User: The target is a thioesterase from Hoeflea sp.: MQDDLSLLTLPRSELIVSEDWIDDNRHMNAAYYTVAVKDPALLAHDSWDYGRDFRRRSNQSNFVYNAQVVYLRELLLGDRLAVTTLLKETDGKRIRLLFEIYNADQDYLAALVQYLVIHVDLGPPPRAVNMPDPLAARLRRVQAAHAGYPLPPEADRLLAMPLKPR

The starting design is a 78-residue minibinder: MSRQLKRIMGELALFMRVFIKEYGKELFKEFLKDPESKKVFDELIKAMKDKDPDYSKMDKLLEELEKLAVEFIKEKRQ

The two are predicted to dock like this:
């Protein structure tokens, strides 16, 4: 029953930009945006029963195999962050996660982080496998709940230099 | 418009849509008739219309509304 109740909310976390994350320009260094989504990702996976307890009882987990970060606006030491986590796609083996990183107190989206994640049986040796049917069904319900949430246009940005209009 | 307002509106819309889909429109109407739920909902709507928006306040109100909904649904399932 907790699974049904967790569908009511988009996973949301608050963090603070720490001194360890700041570069010589006094801004959050590009490398720490993936660090910033670590706990948000754990919270989201736990809420979907796809976290530590799932790994312990099933010997199955998930590995990130691709990541994209889109940097939109600088973050400063001591900034409070609001981080949302969406499950955008799932196919019974893989999921695509999207994290929005906002300044919690100001009107801007600072960054987007997206992960491609694949389901694995830990073995040994580890190997990619289809999700068990109950997990796959649960994640499809999460994806369906998230489907109406408005995405920022930058979520579709490719790593390319677009052609300029003539 | 406002990136934060669009986000918060999106989260509220998700909450309402999922509540109605999973538990029905009539239960949702009952939830919003509860005095504490109505107060929090009305405060959230007012905060979203404020000329000087306070996004942290909106997040706290949304979180409280979500918590009240979870408790309300648990009570009805008893």
């Amino acid at each position: 029953m907790q699974d049904d109740l967790s569908l009511l909310t988009l996973p949301r976390s608050e963090l603070i930009v720490s001194e360890d994350w700041i570069d010589d320009n006094r801004h959050m260094n590009a490398a720490y945006y993936t660090v910033a989504v670590k706990d948000p990702a754990l919270l989201a996976h736990d809420s979907w029963d796809y976290g530590r307890d799932f790994r312990r009882r099933s010997n199955q987990s998930n590995f990130v195999y691709n990541a994209q970060v889109v940097y939109l606006r600088e973050l400063l030491l001591g900034d409070r962050l609001a981080v949302t986590t969406l499950l955008k796609e799932t196919d019974g083996k893989r999921i695509r996660l999207l994290f929005e990183i906002y300044n919690a107190d100001q009107d801007y989206l600072a960054a987007l982080v997206q992960y491609l994640v694949i389901h694995v049986d830990l073995g040994p040796p580890p190997r990619a496998v289809n999700m068990p049917d109950p997990l796959a069904a649960r994640l499809r319900r999460v994806q369906a709940a998230h489907a109406g949430y408005p995405l920022p246009p930058e979520a579709d940005r490719l790593l390319a230099m677009p052609l300029k209009p003539r | 418009m406002s990136r934060q307002l669009k986000r918060i509106m999106g989260e509220l819309a998700l909450f309402m849509r999922v509540f109605i889909k999973e538990y029905g429109k009539e239960l949702f109407k009952e939830f919003l008739k509860d005095p504490e739920s109505k107060k929090v909902f009305d405060e959230l709507i007012k905060a979203m219309k404020d000329k000087d928006p306070d996004y942290s306040k909106m997040d706290k109100l949304l979180e409280e509304l979500e918590k009240l909904a979870v408790e309300f649904i648990k009570e009805k399932r008893q």

How does it sit?

Expert: All structures and outcomes here are computed; no binder has been made or assayed. Binder helices 1 and 4 form the interface. The binder's N-terminus meets target Tyr102 and Asp107, its Glu11 and Glu66 pair with target Arg12, and several hydrophobic side chains cover target Leu5 and Leu8. The best design so far serves as our template, and replacements always refer to the binder.

User: Ala69 has no steady target contact. Is Ala69→Gly a gain, a loss or neutral?

Expert: Neutral, as predicted. Gly69 only grazes target Leu5, so the lost methyl group probably contributes little.

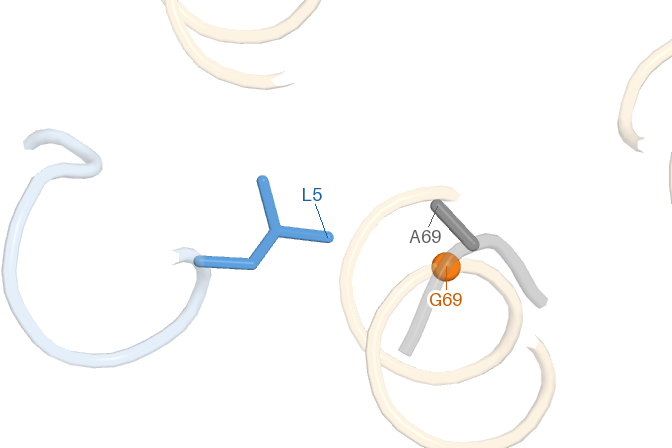
Ala69→Gly beside target Leu5, with the old side chain gray, the new one orange and target residues blue. These views use one predicted model apiece and draw its polar contacts as dashes; the description keeps to bonds found in a majority of the models.

User: Arg3 forms a salt bridge with target Glu154 and a backbone hydrogen bond to target Asp107. Your call on Arg3→Pro: keep, cut or indifferent?

Expert: Indifferent; predicted binding is flat. Proline rests against target Tyr102 and Tyr108, perhaps offsetting the lost polar bonds.

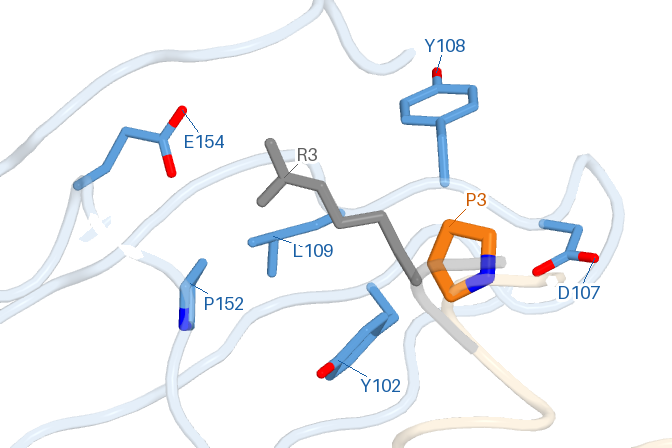
Arg3→Pro with target Tyr102, Asp107, Tyr108 and Glu154.

User: Asp59 brushes target Arg12 and Ala82. Should Asp59→Lys go into affinity maturation?

Expert: No; it is predicted to undermine binding severely. Lysine brushes the same residues, while binder Arg3 and Gln4 lose hydrogen bonds. A positive charge beside target Arg12 is plausibly unfavorable.

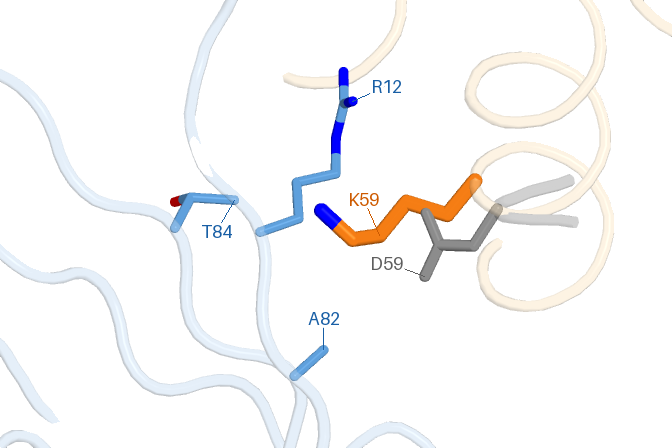
Asp59→Lys with target Arg12, Ala82 and Thr84.

User: Arg7 lies against target Tyr102 and Tyr149, Tyr55 against target Gln106 and Asp107, and Arg77 grazes target Leu5. How would you label Arg7→Gln/Tyr55→Phe/Arg77→Gln?

Expert: A large predicted loss. Gln7 keeps both tyrosines and hydrogen-bonds to target Tyr102, Phe55 retains only target Asp107, and Gln77 has no steady contact. Binder Arg3 and Gln4 lose contacts, but no single replacement can be blamed.

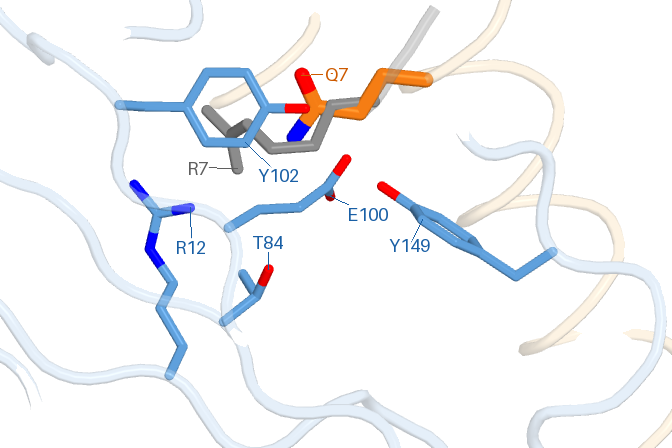
Arg7→Gln with target Glu100, Tyr102 and Tyr149.

User: Phe19 sits on target Leu8. Keep or cut Phe19→Tyr, or doesn't it matter?

Expert: Indifferent; modelled binding hardly moves. Tyrosine settles on target Leu5 instead, apparently exchanging one leucine contact for another.

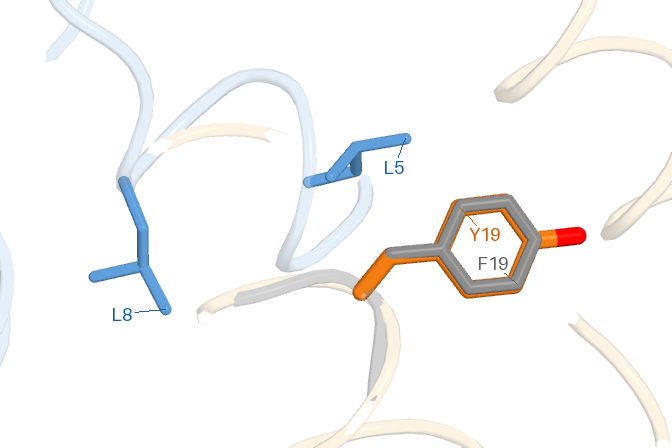
Phe19→Tyr with target Leu5 and Leu8.

User: Glu11 touches target Leu10 and pairs with target Arg12; Tyr23 covers target Leu5, which Arg77 grazes. Should Glu11→Asp/Tyr23→Phe/Arg77→Glu advance?

Expert: No; it is expected to weaken binding. Asp11 hydrogen-bonds to target Tyr149 in place of its old contacts. Phe23 touches target Met1, Asp4 and Leu5, and Glu77 also reaches that methionine. Binder Arg3 and Gln4 again lose contacts, which may outweigh these additions.

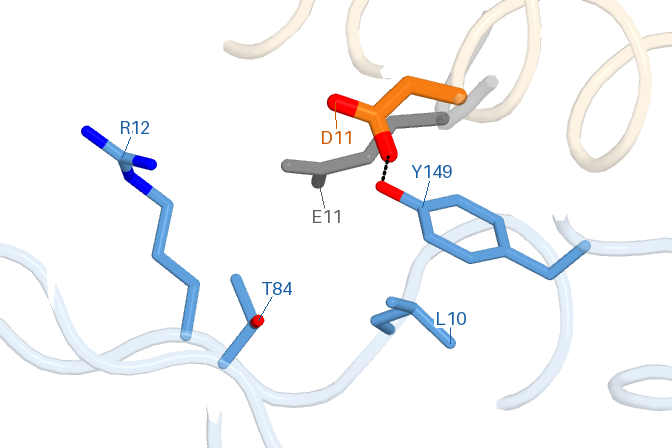
Glu11→Asp with target Leu10, Arg12 and Tyr149.

User: Glu11 and Glu66 form salt bridges with target Arg12, and Asp59 and Glu63 skim it. Gain, loss or neutral for Glu11→Tyr/Asp59→Asn/Glu63→Ser/Glu66→Tyr?

Expert: A predicted loss. Tyr11 lies against target Leu10 and Tyr149, and Tyr66 against target Thr9, while Asn59 and Ser63 touch little or nothing. Stripping four acids from around target Arg12 is a likely cause.

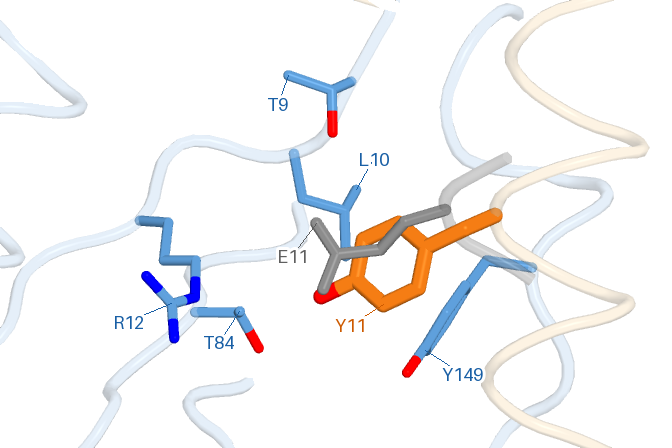
Glu11→Tyr with target Leu10, Arg12 and Tyr149.

User: Ile73 contacts target Leu5. What is your call on Ile73→Val?

Expert: Indifferent; computed binding is level. Valine still reaches that leucine, so the extra carbon seems dispensable.

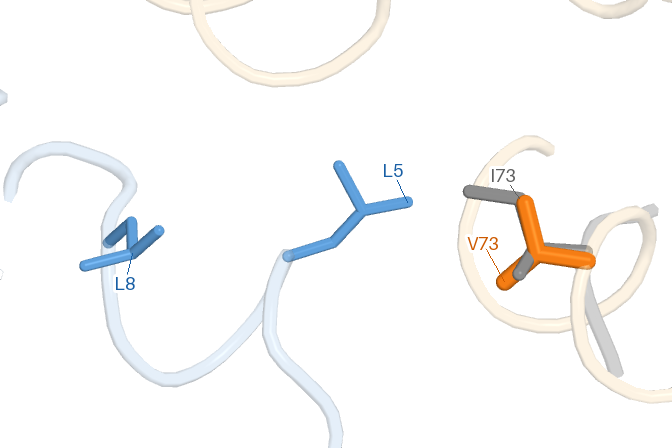
Ile73→Val with target Leu5 and Leu8.

User: Leu14 leans on target His146. Does Leu14→Val belong in the maturation round?

Expert: Yes; it is predicted to boost binding, and this mutant becomes the template. Val14 nestles against target Leu10 and Tyr149, and binder Glu11 gains a hydrogen bond to target Thr84. The shorter, branched side chain probably fits this hydrophobic spot better.

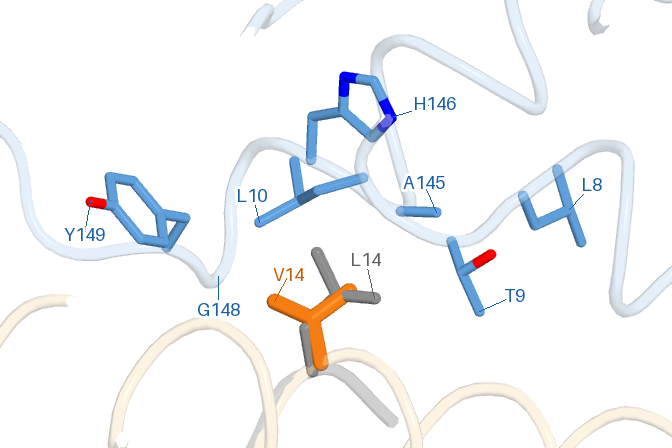
Leu14→Val with target Leu10, His146 and Tyr149.

User: Glu22 pairs with target Arg141 and touches target Leu8 and the like-charged Asp4. Tyr55 meets target Gln106 and Asp107, while Glu63 and Lys74 graze target Arg12 and Gln2, respectively. Your label for Glu22→Gly/Tyr55→Leu/Glu63→Ser/Lys74→Arg?

Expert: A large predicted loss. Leu55 keeps target Asp107, Ser63 hydrogen-bonds to target Arg12, and Arg74 reaches target Leu5. Gly22 gives up the salt bridge and may loosen the helix, though its share is not isolated.

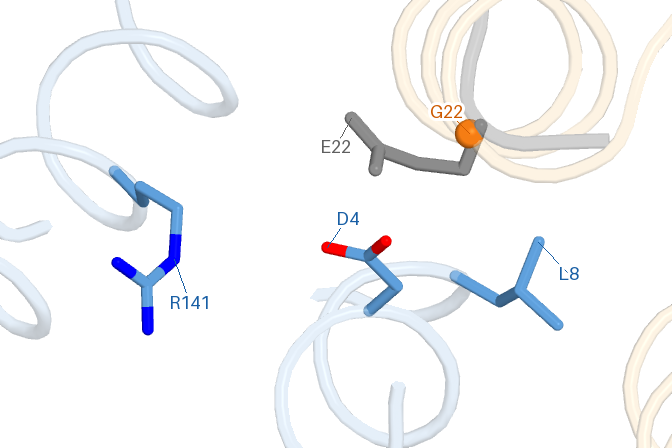
Glu22→Gly with target Asp4, Leu8 and Arg141.

User: Glu11 bonds to target Arg12 and Thr84, Val14 touches target Leu10 and Tyr149, Phe19 now rests on target Leu5, and Glu63 skims target Arg12. Keep, cut or indifferent on Glu11→Asn/Val14→Met/Phe19→Tyr/Glu63→Leu?

Expert: Cut; predicted binding worsens. Asn11 touches only target Tyr149, and Met14 spreads across target Thr9, Leu10, Ala145 and His146. Tyr19 stays on target Leu5, and Leu63 meets target Arg12. Extra bulk at 14 or two fewer acids could be responsible.

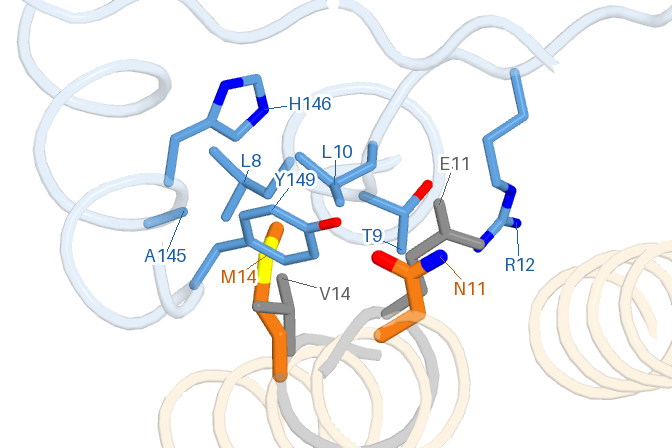
Val14→Met/Glu11→Asn with target Leu10, Arg12, His146 and Tyr149.

User: Arg3 bonds to target Asp107 and Glu154, Gln4 to target Asn103, Gln106 and Asp107, and Tyr55 lies against those last two. Should Arg3→Pro/Gln4→Asn/Tyr55→Phe go forward?

Expert: Yes; it is predicted to strengthen binding, and all three join the template. Pro3 sits on target Tyr102 and Tyr108, and Phe55 on target Asp107. Asn4 keeps the bond to target Asn103 and hydrogen-bonds to Asp107 through both backbone and side chain. Proline alone was neutral earlier, so the shorter amide may matter, but the credit stays shared.

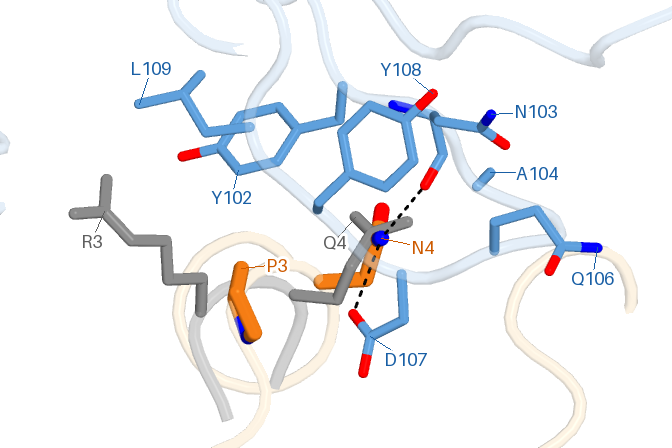
Gln4→Asn/Arg3→Pro with target Tyr102, Asn103, Asp107 and Tyr108.

User: Val18 touches target Leu5 and Leu8, and Tyr23 hydrogen-bonds to the backbone of target Asp4. Phe55 meets target Asp107, and Leu62 target Arg12. How do you label Val18→Ile/Tyr23→Trp/Phe55→His/Leu62→Thr?

Expert: A large predicted loss. Ile18 and Trp23 both reach target Leu8, but Trp23 lacks the hydrogen bond. His55 stays on target Asp107, and Thr62 hardly reaches target Arg12. Binder Glu11 and Val14 lose target Leu10, suggesting that added bulk shifts helix 1.

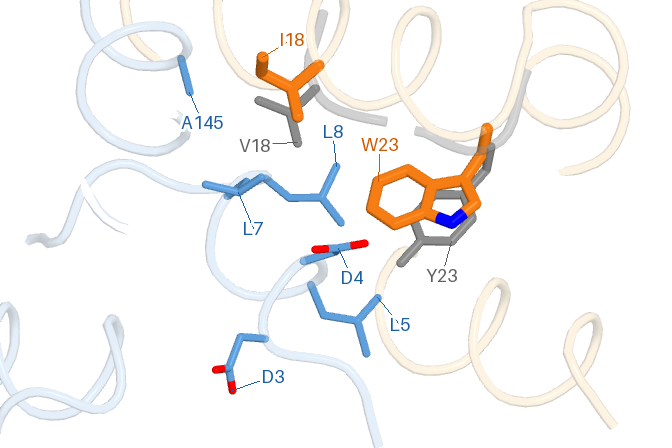
Val18→Ile/Tyr23→Trp with target Asp4, Leu5, Leu7 and Leu8.

User: Asp50, in a loop, makes no lasting target contact. Your call on Asp50→Ser?

Expert: Indifferent; predicted binding is unchanged, presumably because serine also stays clear of the target.

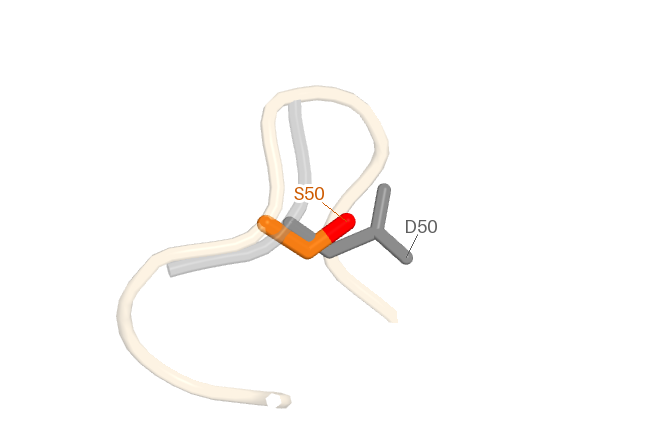
Asp50→Ser, with no target residue close enough to draw.

User: In this template Ala69 grazes target Leu5. Should Ala69→Gly go into maturation?

Expert: Optional; modelled binding seems unaffected, and the template stays. Glycine grazes the same leucine, again suggesting a marginal position.

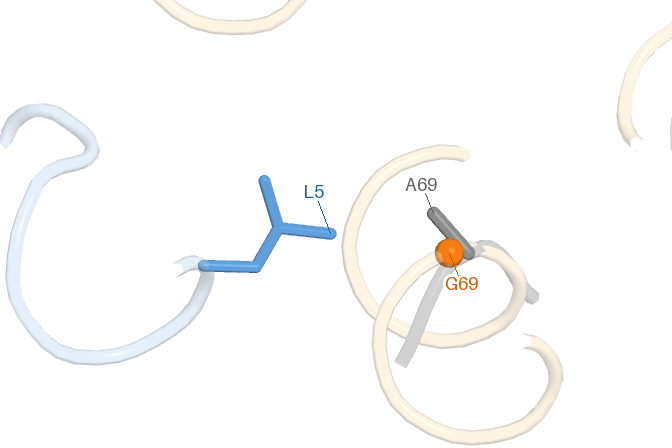
Ala69→Gly beside target Leu5.

User: Lys6 touches target Pro150, Glu11 bonds to target Arg12 and Thr84, and Lys21 and Met58 have no steady contacts. Gain, loss or neutral for Lys6→Arg/Glu11→Ser/Lys21→Gln/Met58→Gln?

Expert: A predicted gain, making this mutant the template. Arg6 and Ser11 only brush the target, and neither glutamine makes steady contact. Binder Asp59 switches from target Arg80 to Arg12, perhaps standing in for Glu11, and binder Ser56 hydrogen-bonds to target Glu14. The contacts do not clearly explain the improvement.

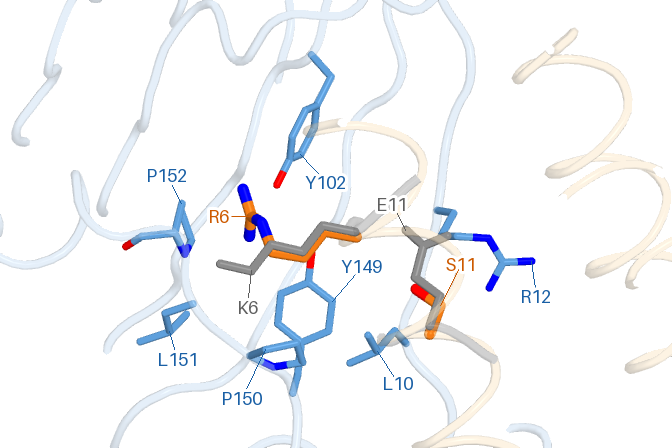
Glu11→Ser/Lys6→Arg with target Leu10, Arg12, Tyr149 and Pro150.

User: Arg17 skims target Ala144, Ala145 and Gly148, Phe19 covers target Leu5, and Glu66 pairs with target Arg12. Keep, cut or indifferent on Arg17→Ser/Phe19→Asn/Glu66→Asp?

Expert: Cut; predicted binding worsens sharply. Ser17 loses contact, Asn19 still touches target Leu5, and Asp66 keeps the salt bridge, although binder Asp59 loses its own. A polar amide probably covers leucine poorly, but the three effects cannot be separated.

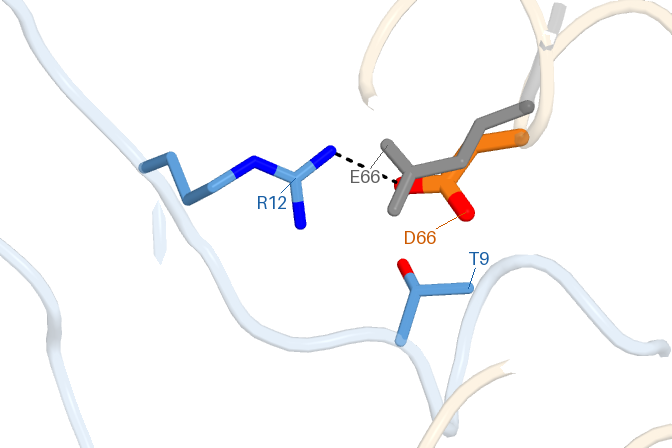
Glu66→Asp with target Thr9 and Arg12.

User: Which design is best overall?

Expert: The template carrying Arg3→Pro/Gln4→Asn/Lys6→Arg/Glu11→Ser/Leu14→Val/Lys21→Gln/Tyr55→Phe/Met58→Gln, predicted to bind far better than the start, with a confidently modelled interface: MSPNLRRIMGSLAVFMRVFIQEYGKELFKEFLKDPESKKVFDELIKAMKDKDPDFSKQDKLLEELEKLAVEFIKEKRQ

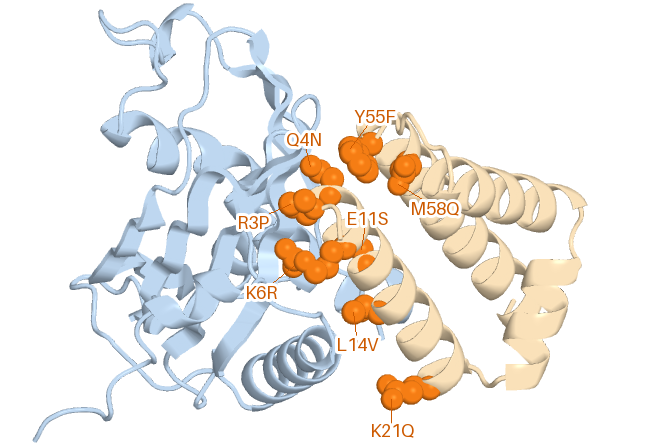
The final complex, with the target pale blue, the binder pale orange and side chains that differ from the start as orange spheres.

User: What does this target want from a binder?

Expert: The predictions favor compact valine at binder position 14, against target Leu10 and Tyr149, the only gain traced to one replacement. Around target Tyr102 and Asp107, they favor the combination of binder Pro3, hydrogen-bonding Asn4 and Phe55, with Ser2 and Arg7 retained.

Target Leu5 and Leu8 suit hydrophobic cover from binder Val18, Phe19, Tyr23, Val70 and Ile73, with Tyr19 or Val73 tolerated. The target's arginines suit acids: binder Asp59 and Glu66 for Arg12, and Glu22 for Arg141. The acid at binder position 11 can be spared, and positions 50 and 69 tolerate smaller residues.

The clearest thing to avoid is lysine at binder position 59. With less certainty, since they come from combined replacements, the predictions also disfavor removing several acids near target Arg12, glycine at binder 22, asparagine at 19, and extra bulk at 14, 18 or 23.